An arginine juts from a helix of the target, a DUF4157 domain-containing protein from Planctomycetota. Another arginine lies one turn before it, and after it the surface gives way to threonines, leucines and a methionine. What should a binder offer such a site?

The target sequence: MHSRISQRAWTLWLLTWAAPWSLVGAMFGLLGLATGGGAQRTGRVLEFWGGVPAWILGKMPIAGGASAITLGHVVLARSRPLLDQTRSHEAIHVAQYELLGPFFIPAYLGYSLWLWCVGLDPYFDNPFEKEAYGVSETRAPHQH

Our starting design, a 75-residue minibinder: QLHSYIAIFLGTLIFLFLLIVDLIFYAQEVEEVEEEGGGEEAARRIRELREGHERRVRAYAEAYLRHVAEQLAAL

Modelled complex:
Amino acid sequence: MHSRISQRAWTLWLLTWAAPWSLVGAMFGLLGLATGGGAQRTGRVLEFWGGVPAWILGKMPIAGGASAITLGHVVLARSRPLLDQTRSHEAIHVAQYELLGPFFIPAYLGYSLWLWCVGLDPYFDNPFEKEAYGVSETRAPHQH
Amino acid sequence: QLHSYIAIFLGTLIFLFLLIVDLIFYAQEVEEVEEEGGGEEAARRIRELREGHERRVRAYAEAYLRHVAEQLAAL
């Protein structure tokens, strides 16, 4: 389909376009490693769990804290099991960063602020979260 | 000096970016070799890819450490 040169150029573009947030994520990932966490790679995504970032995730004002967060091509999770459980969800956020680049976070926060102002849930009603839950729910069977 | 601190910060970001890009390209190249088949030829090609990756990472690290040392000396 695409040549190797074309694939590498596309990969370089995706990494560059989302790089501002990926570098922020990498700094937290390294902090996690230095404070007892772990890391691995899945495709072009670097995944980290544990350490100080896990503590921060637990303090976030989302029901019971956040299980994981995506920053560009970096995923930070509270634990390895939570990373595994949320990988499909966070992969949708990686694609959103690849589309919107540095503008993803401003767009996300703008929607969240607007939702809060109109009395809706800034997280669960956010279109970016609805997309991530909708795709991951469709792919992963959910037992009631 | 403020500009030295800014230069160190930017150098650190550039260093991290180079590491990430090299790791991802290296990983993609290894995956391509593995998809073409196994055996001693594939193992040899993967060793060559690993050695190239390690050589480049060492070069990035040396350049970065030199940059930091120069900026610290300018404080």

The binder lays its first helix along the site, from the target's Met27 at one end to that arginine, Arg8, and its neighbour Arg4 at the other. Every structure and outcome here comes from computation, and none is measured. Each trial makes replacements in the best design so far, which we call the template.

## Trial 1: Leu16 and Ala27

The binder's Leu16 rests on the target's Leu23, and its Ala27 on the target's Arg41. What affinity change should we expect from Leu16Tyr + Ala27Gln?

A large predicted decrease, with no reliable placement of the binder. Both side chains grow, so crowding is plausible, but this pair cannot tell us which is responsible.

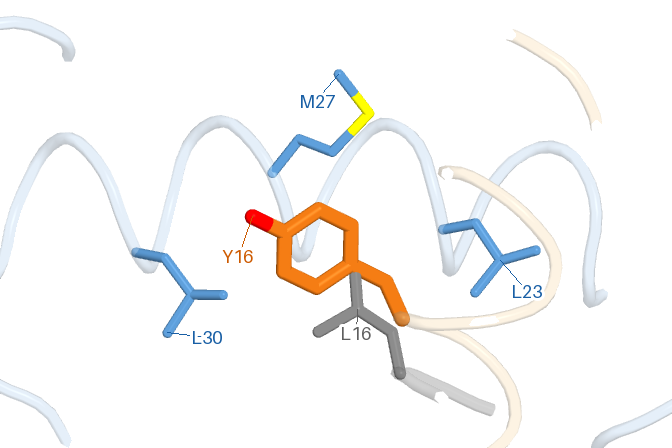
Leu16Tyr, with the old side chain in gray, the new one in orange, and the target's Leu23, Met27 and Leu30 in blue. Here and below, any dashes link polar atoms that lie close in one sampled model; only those that persist from model to model count as bonds in the text.

## Trial 2: Ile20 and Glu32

The binder's Ile20 touches the target's Leu46, while its Glu32 forms salt bridges with the target's Arg4 and Arg8. Is Ile20Val + Glu32Arg beneficial, detrimental or neutral?

Strongly detrimental in the prediction, which settles on no clear complex. An arginine facing arginines probably repels them, though the shorter valine may also lose packing.

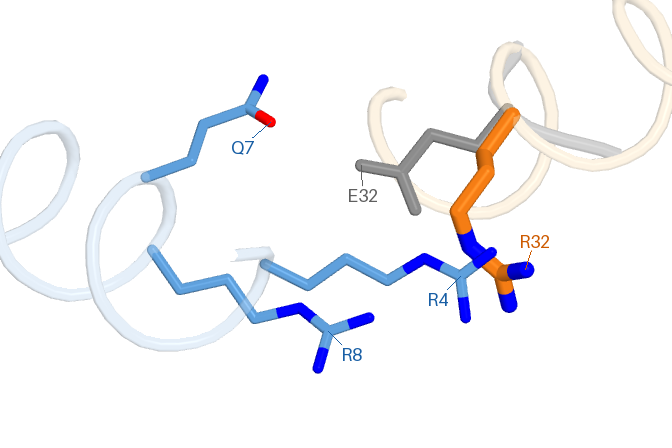
Glu32Arg, overlaid on the template's pose, beside the target's Arg4, Gln7 and Arg8.

## Trial 3: Phe9 and Glu32

The binder's Phe9 only grazes the target's Met27, far along the helix from Glu32 and its arginine partners. Should Phe9Ile + Glu32Asp go into affinity maturation?

No; it seems to undermine modelled binding severely, leaving the pose uncertain. Aspartate keeps the charge but may lack the reach, and a branched isoleucine may suit the helix less well.

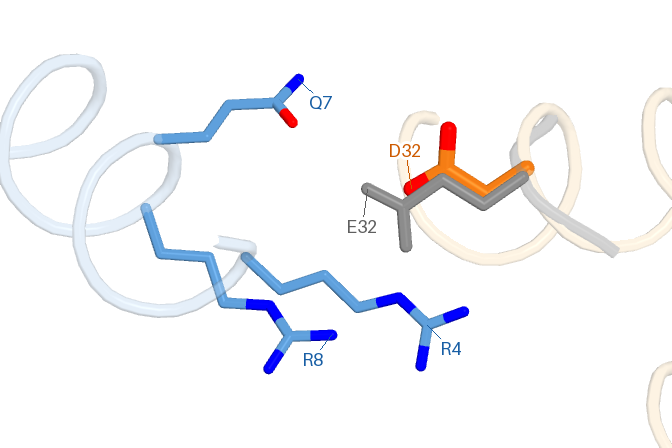
Glu32Asp, superposed on the template's pose, with the target's Arg4, Gln7 and Arg8.

## Trial 4: Phe9 and Glu32 again

Take the same binder residues, one brushing the target's Met27 and the other paired with its Arg4 and Arg8. Would ordering Phe9Tyr + Glu32Lys give us a better binder?

No, a far worse one by prediction, without a dependable pose. Lysine reverses the charge, which is the likelier trouble, although tyrosine's added hydroxyl cannot be cleared.

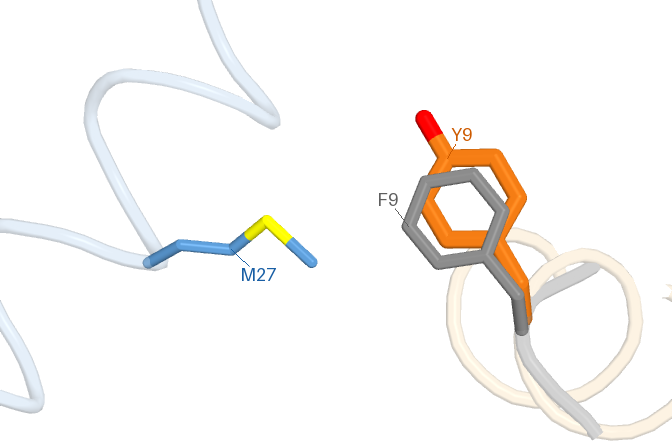
Phe9Tyr, laid onto the template's pose, near the target's Met27.

## Trial 5: Phe17 and Phe25

The binder's Phe17 covers the target's Thr16 and Ala19, and its Phe25 lies against the target's Arg8, Thr11 and Leu12. May I ask whether Phe17Ile + Phe25Tyr is bad news?

Yes, very bad news for predicted binding. No convincing complex emerges, so we cannot tell whether losing one ring or adding a hydroxyl to the other does the harm.

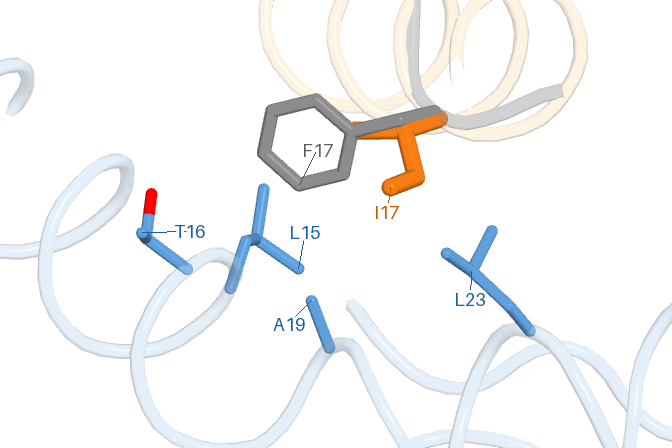
Phe17Ile, overlaid on the template's pose, with the target's Leu15, Thr16, Ala19 and Leu23.

## Trial 6: Phe25 and Glu29

The binder's Phe25 and Glu29 both lean on the target's Arg8, the glutamate adding a salt bridge. How should affinity change with Phe25Trp + Glu29Lys?

It is predicted to fall steeply, and the binder finds no definite seat. Lysine presumably turns attraction into repulsion, and tryptophan may be too bulky.

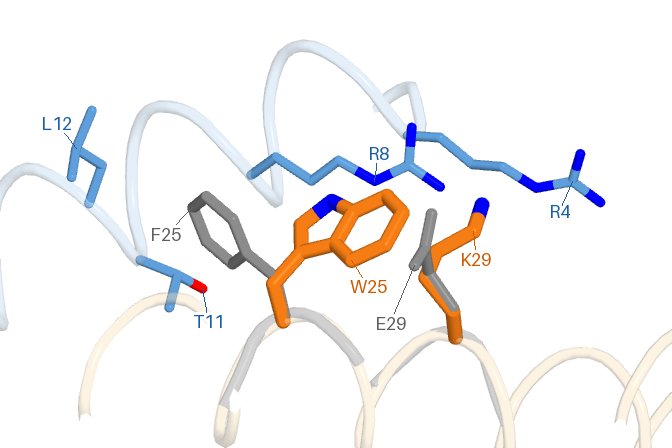
Phe25Trp + Glu29Lys, set onto the template's pose, with the target's Arg4, Arg8, Thr11 and Leu12.

## Trial 7: Phe9 and Phe25

Phe9Ile + Phe25Leu removes the binder ring that skims the target's Met27 and the one against its Arg8, Thr11 and Leu12. Which word fits: beneficial, detrimental or neutral?

Detrimental, by a wide computed margin. Both positions stay hydrophobic, and without a trustworthy pose there are no contacts to explain the loss.

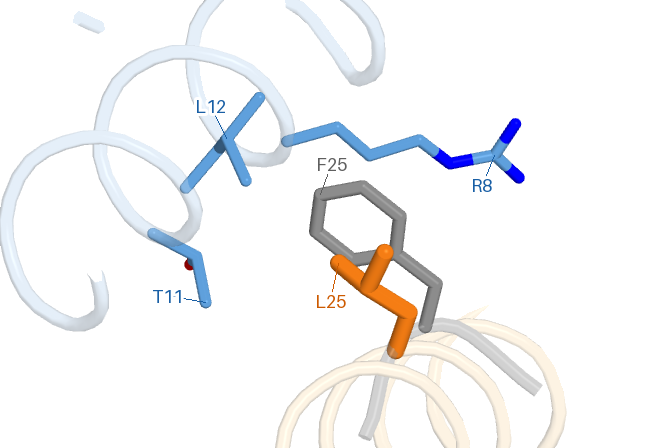
Phe25Leu beside the target's Arg8, Thr11 and Leu12.

## Trial 8: Ile24 and Ala27

The binder's Ile24 nestles among the target's Leu15, Arg41 and Arg44, and its Ala27 meets that same Arg41. Does Ile24Ala + Ala27Arg belong in a maturation round?

No; predicted binding suffers badly, and the pose is unresolved. Alanine probably leaves a hollow, while the new arginine would face a like charge. Either could suffice.

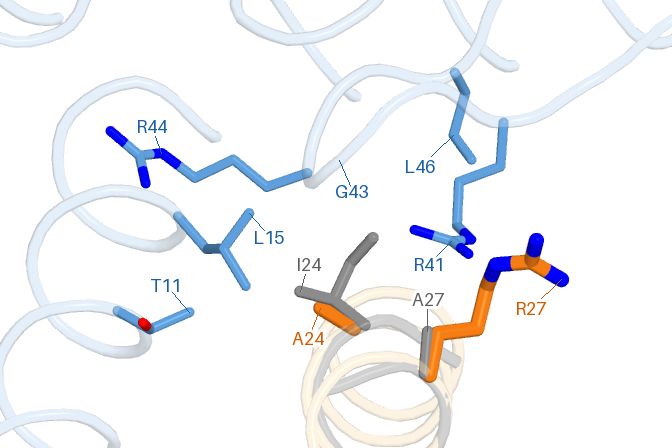
Ile24Ala + Ala27Arg, overlaid on the template's pose, near the target's Leu15, Arg41, Arg44 and Leu46.

## Trial 9: Leu16

Return to the binder's Leu16, which sits against the target's Leu23. Would ordering Leu16Tyr alone get us a better binder?

No, a much worse one in the prediction, with no settled pose. This replacement is thus enough to account for the first trial. A large ring with a polar tip may fit poorly into a contact between leucines.

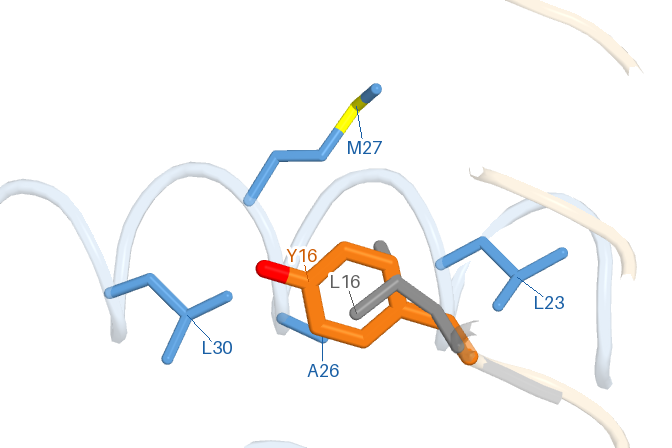
Leu16Tyr, superposed on the template's pose, with the target's Leu23, Ala26, Met27 and Leu30.

## Trial 10: Leu13

The binder's Leu13 makes a hydrophobic contact with the target's Met27. Is Leu13Asn bad news for binding?

No, it is predicted to be neither good nor bad, and the template stays. Asn13 touches the target's Leu23, the binder's Leu16 takes up Met27, and its Glu29 loses the salt bridge to the target's Arg8. The neighbouring leucine may be compensating for the one removed.

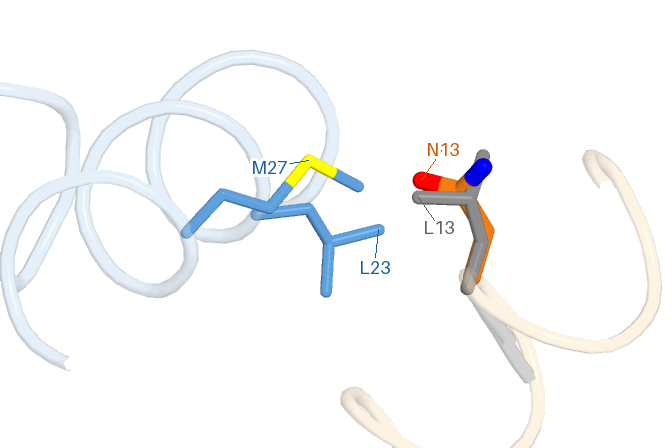
Leu13Asn with the target's Leu23 and Met27.

## Trial 11: Ile24 and Gly52

The binder's Ile24 contacts the target's Leu15, Arg41 and Arg44, whereas Gly52, in the binder's second helix, has no lasting target contact. What do you expect of affinity after Ile24Tyr + Gly52Ala?

A large computed drop, with no credible pose. Tyrosine may overfill a space that suits isoleucine, though the alanine could disturb the binder's own fold.

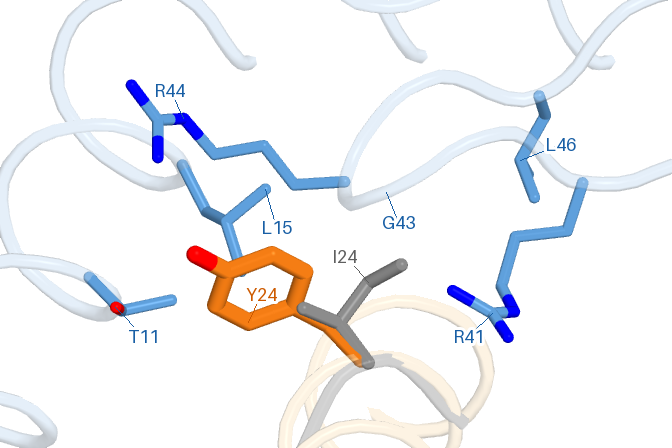
Ile24Tyr, laid onto the template's pose, near the target's Leu15, Arg41, Arg44 and Leu46.

## Trial 12: Leu23

The binder's own Leu23 hardly reaches the target's Leu46. Would you call Leu23Tyr beneficial, detrimental or neutral?

Beneficial, by prediction, and it enters the template. Tyr23 lies against the target's Arg41 and Leu46, and the binder's Ile24 now meets Leu46 too. A ring can cover both a leucine and the long side chain of an arginine. That apparently outweighs what the binder gives up: Gln28's hydrogen bond to the target's Thr11 and Glu32's packing against the target's Arg4.

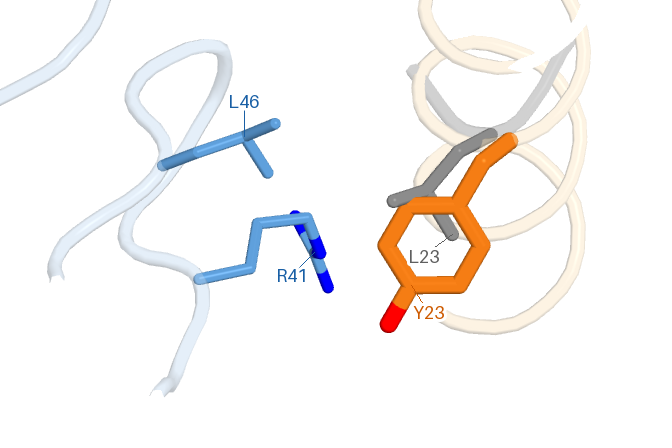
Leu23Tyr with the target's Arg41 and Leu46.

## Trial 13: Phe17 and Glu32

In this template, Phe17 covers the target's Thr16 and Ala19, and Glu32 pairs with the target's Arg4. Should Phe17Met + Glu32Gly advance to maturation?

No; it appears to weaken modelled binding greatly, and no firm pose remains. Glycine removes the charge and tends to loosen helices, a plausible cause, but methionine's share is unknown.

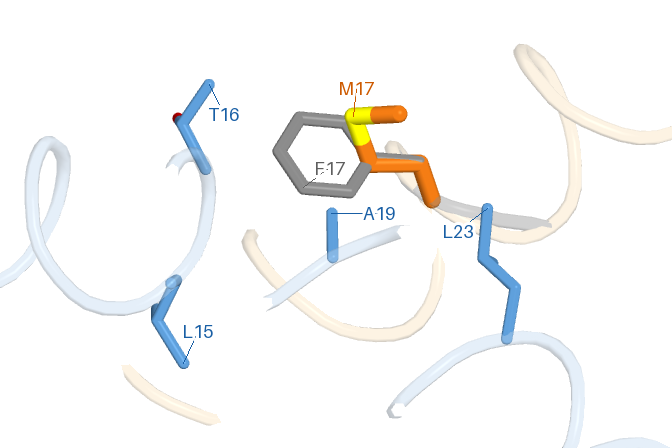
Phe17Met, overlaid on the template's pose, with the target's Leu15, Thr16, Ala19 and Leu23.

## Trial 14: Ile20 and Ile24

Both of these binder isoleucines touch the target's Leu46, and Ile24 also meets the target's Leu15, Arg41 and Arg44. Would an order for Ile20Val + Ile24Lys bring a better binder?

No, the prediction is a far worse one that cannot be placed reliably. Lysine would put positive charge among leucines and arginines, and valine may thin the packing further.

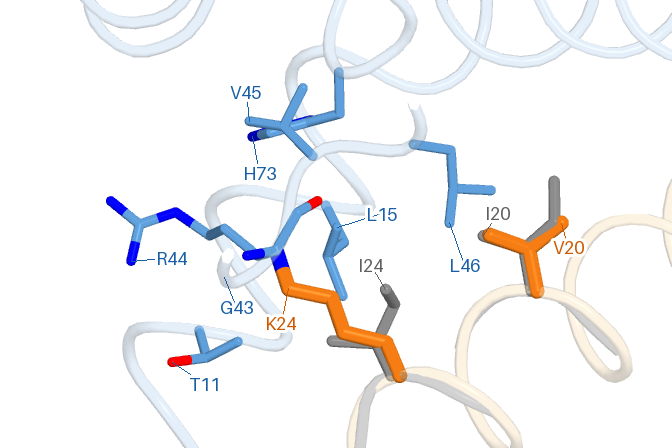
Ile20Val + Ile24Lys, set onto the template's pose, near the target's Leu15, Arg44 and Leu46.

## Trial 15: Phe25

The binder's Phe25 still rests on the target's Arg8, Thr11 and Leu12. Is Phe25Leu, by itself, bad news?

No, computed binding is about the same, and we keep the template. Leucine holds Arg8 and Thr11 but lets go of Leu12, while the binder's Gln28 regains its hydrogen bond to Thr11, perhaps an even trade. This casts suspicion on Phe9Ile in trial 7, although that template was different.

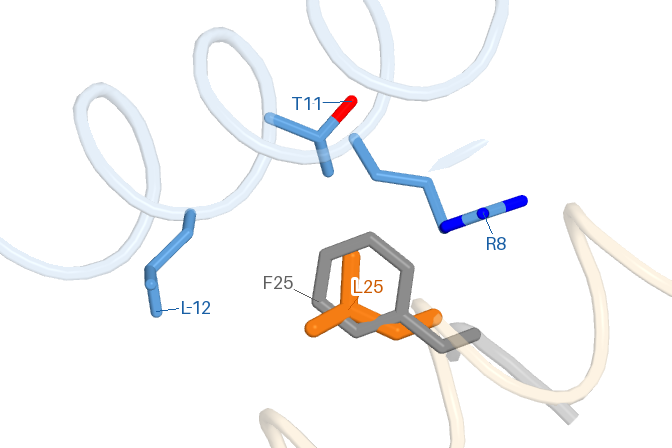
Phe25Leu with the target's Arg8, Thr11 and Leu12.

## Trial 16: Leu13 and Phe17

The template's Leu13 now touches the target's Leu23, and its Phe17 the target's Thr16 and Ala19. What is the expected affinity change for Leu13Met + Phe17His?

A predicted increase, so both are carried forward. Met13 spans the target's Leu23 and Met27, while His17 leaves Ala19 but stays against Thr16 and hydrogen-bonds to it. Flexible hydrophobic reach and a polar partner for the threonine may each help; we cannot divide the credit.

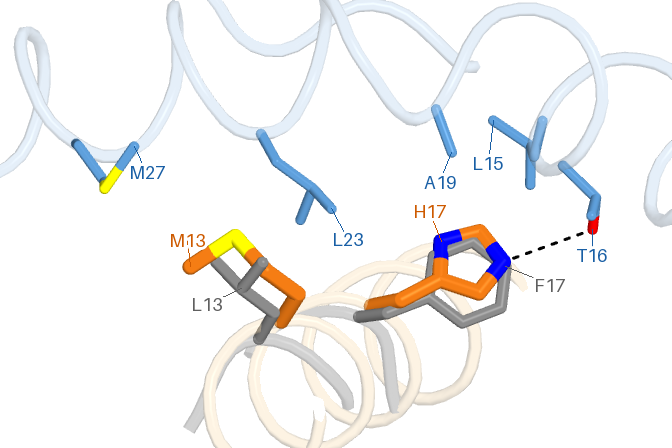
Leu13Met + Phe17His with the target's Leu15, Thr16, Ala19, Leu23 and Met27.

## Trial 17: Phe25 and Gln28

The binder's Phe25 contacts the target's Arg8, Thr11 and Leu12, while its Gln28 just brushes the target's Arg41. Is Phe25Leu + Gln28Glu beneficial, detrimental or neutral?

Beneficial in the prediction, and the pair joins the template. Leu25 lies against Arg8 and Thr11, and Glu28 forms a salt bridge with Arg8 and a hydrogen bond with Thr11. The binder's Glu32 also packs against the target's Arg4 again. Since leucine alone is neutral in an earlier template, the glutamate is the likelier source of the gain, though the two may cooperate.

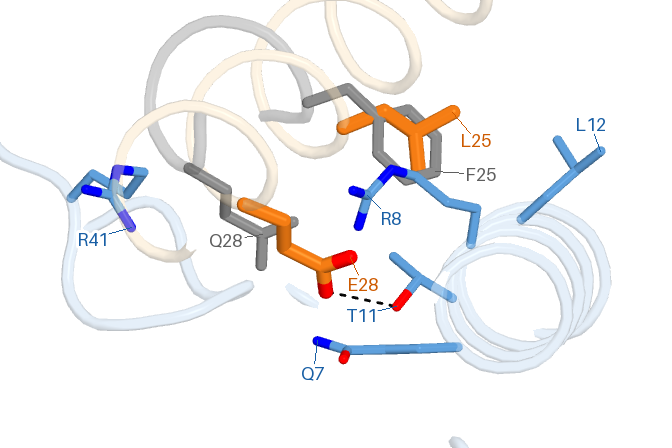
Phe25Leu + Gln28Glu with the target's Gln7, Arg8, Thr11, Leu12 and Arg41.

## Trial 18: Ala27 and Leu75

The binder's Ala27 touches the target's Arg41, and its terminal Leu75 makes no consistent target contact. Should Ala27Phe + Leu75Ala go into maturation?

It is optional; predicted binding seems unaffected, and the template stands. Phe27 still meets Arg41, Ala75 stays out of the interface, and the binder's Ile24 loses the target's Leu46. The added bulk seems to bring no net benefit.

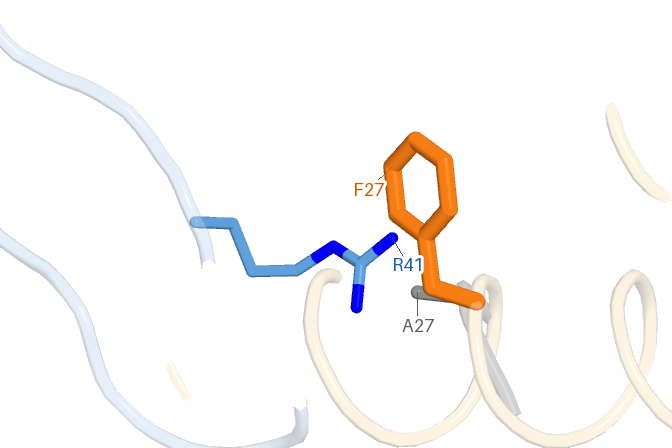
Ala27Phe beside the target's Arg41.

## What does this target want?

The best design carries Leu13Met + Phe17His + Leu23Tyr + Phe25Leu + Gln28Glu. It is predicted to bind far better than the start, through a confidently modelled interface.

Its sequence: QLHSYIAIFLGTMIFLHLLIVDYILYAEEVEEVEEEGGGEEAARRIRELREGHERRVRAYAEAYLRHVAEQLAAL

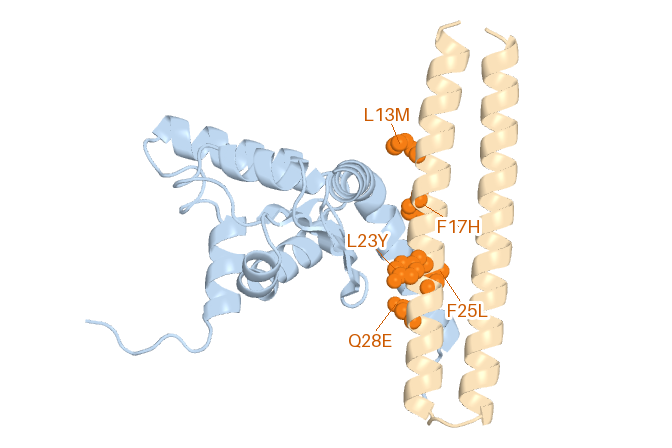
The final complex, with the target in pale blue, the binder in pale orange, and side chains changed from the start as orange spheres.

The predictions favor a helix that is largely hydrophobic along one stretch and acidic along the next. Binder glutamates at 28, 29, 32 and 36 meet the target's Arg4 and Arg8 patch, and another at 31 meets its Arg41. In the middle, the favored binder keeps Ile20, Val21 and Ile24 against the target's leucines, with Tyr23 across the target's Arg41 and Leu46. Toward the helix's start, it combines a histidine at 17, bonded to the target's Thr16, with methionine at 13. Binder position 25 can take leucine or phenylalanine, and 27 alanine or phenylalanine.

The predictions clearly disfavor tyrosine at binder position 16. They also argue against positive charge opposite the target's arginines, against shortening or removing the binder's Glu32, and against shrinking, enlarging or charging its Ile24, and they suggest leaving its Phe9 alone. Those further cautions rest on paired replacements, so hold them more loosely.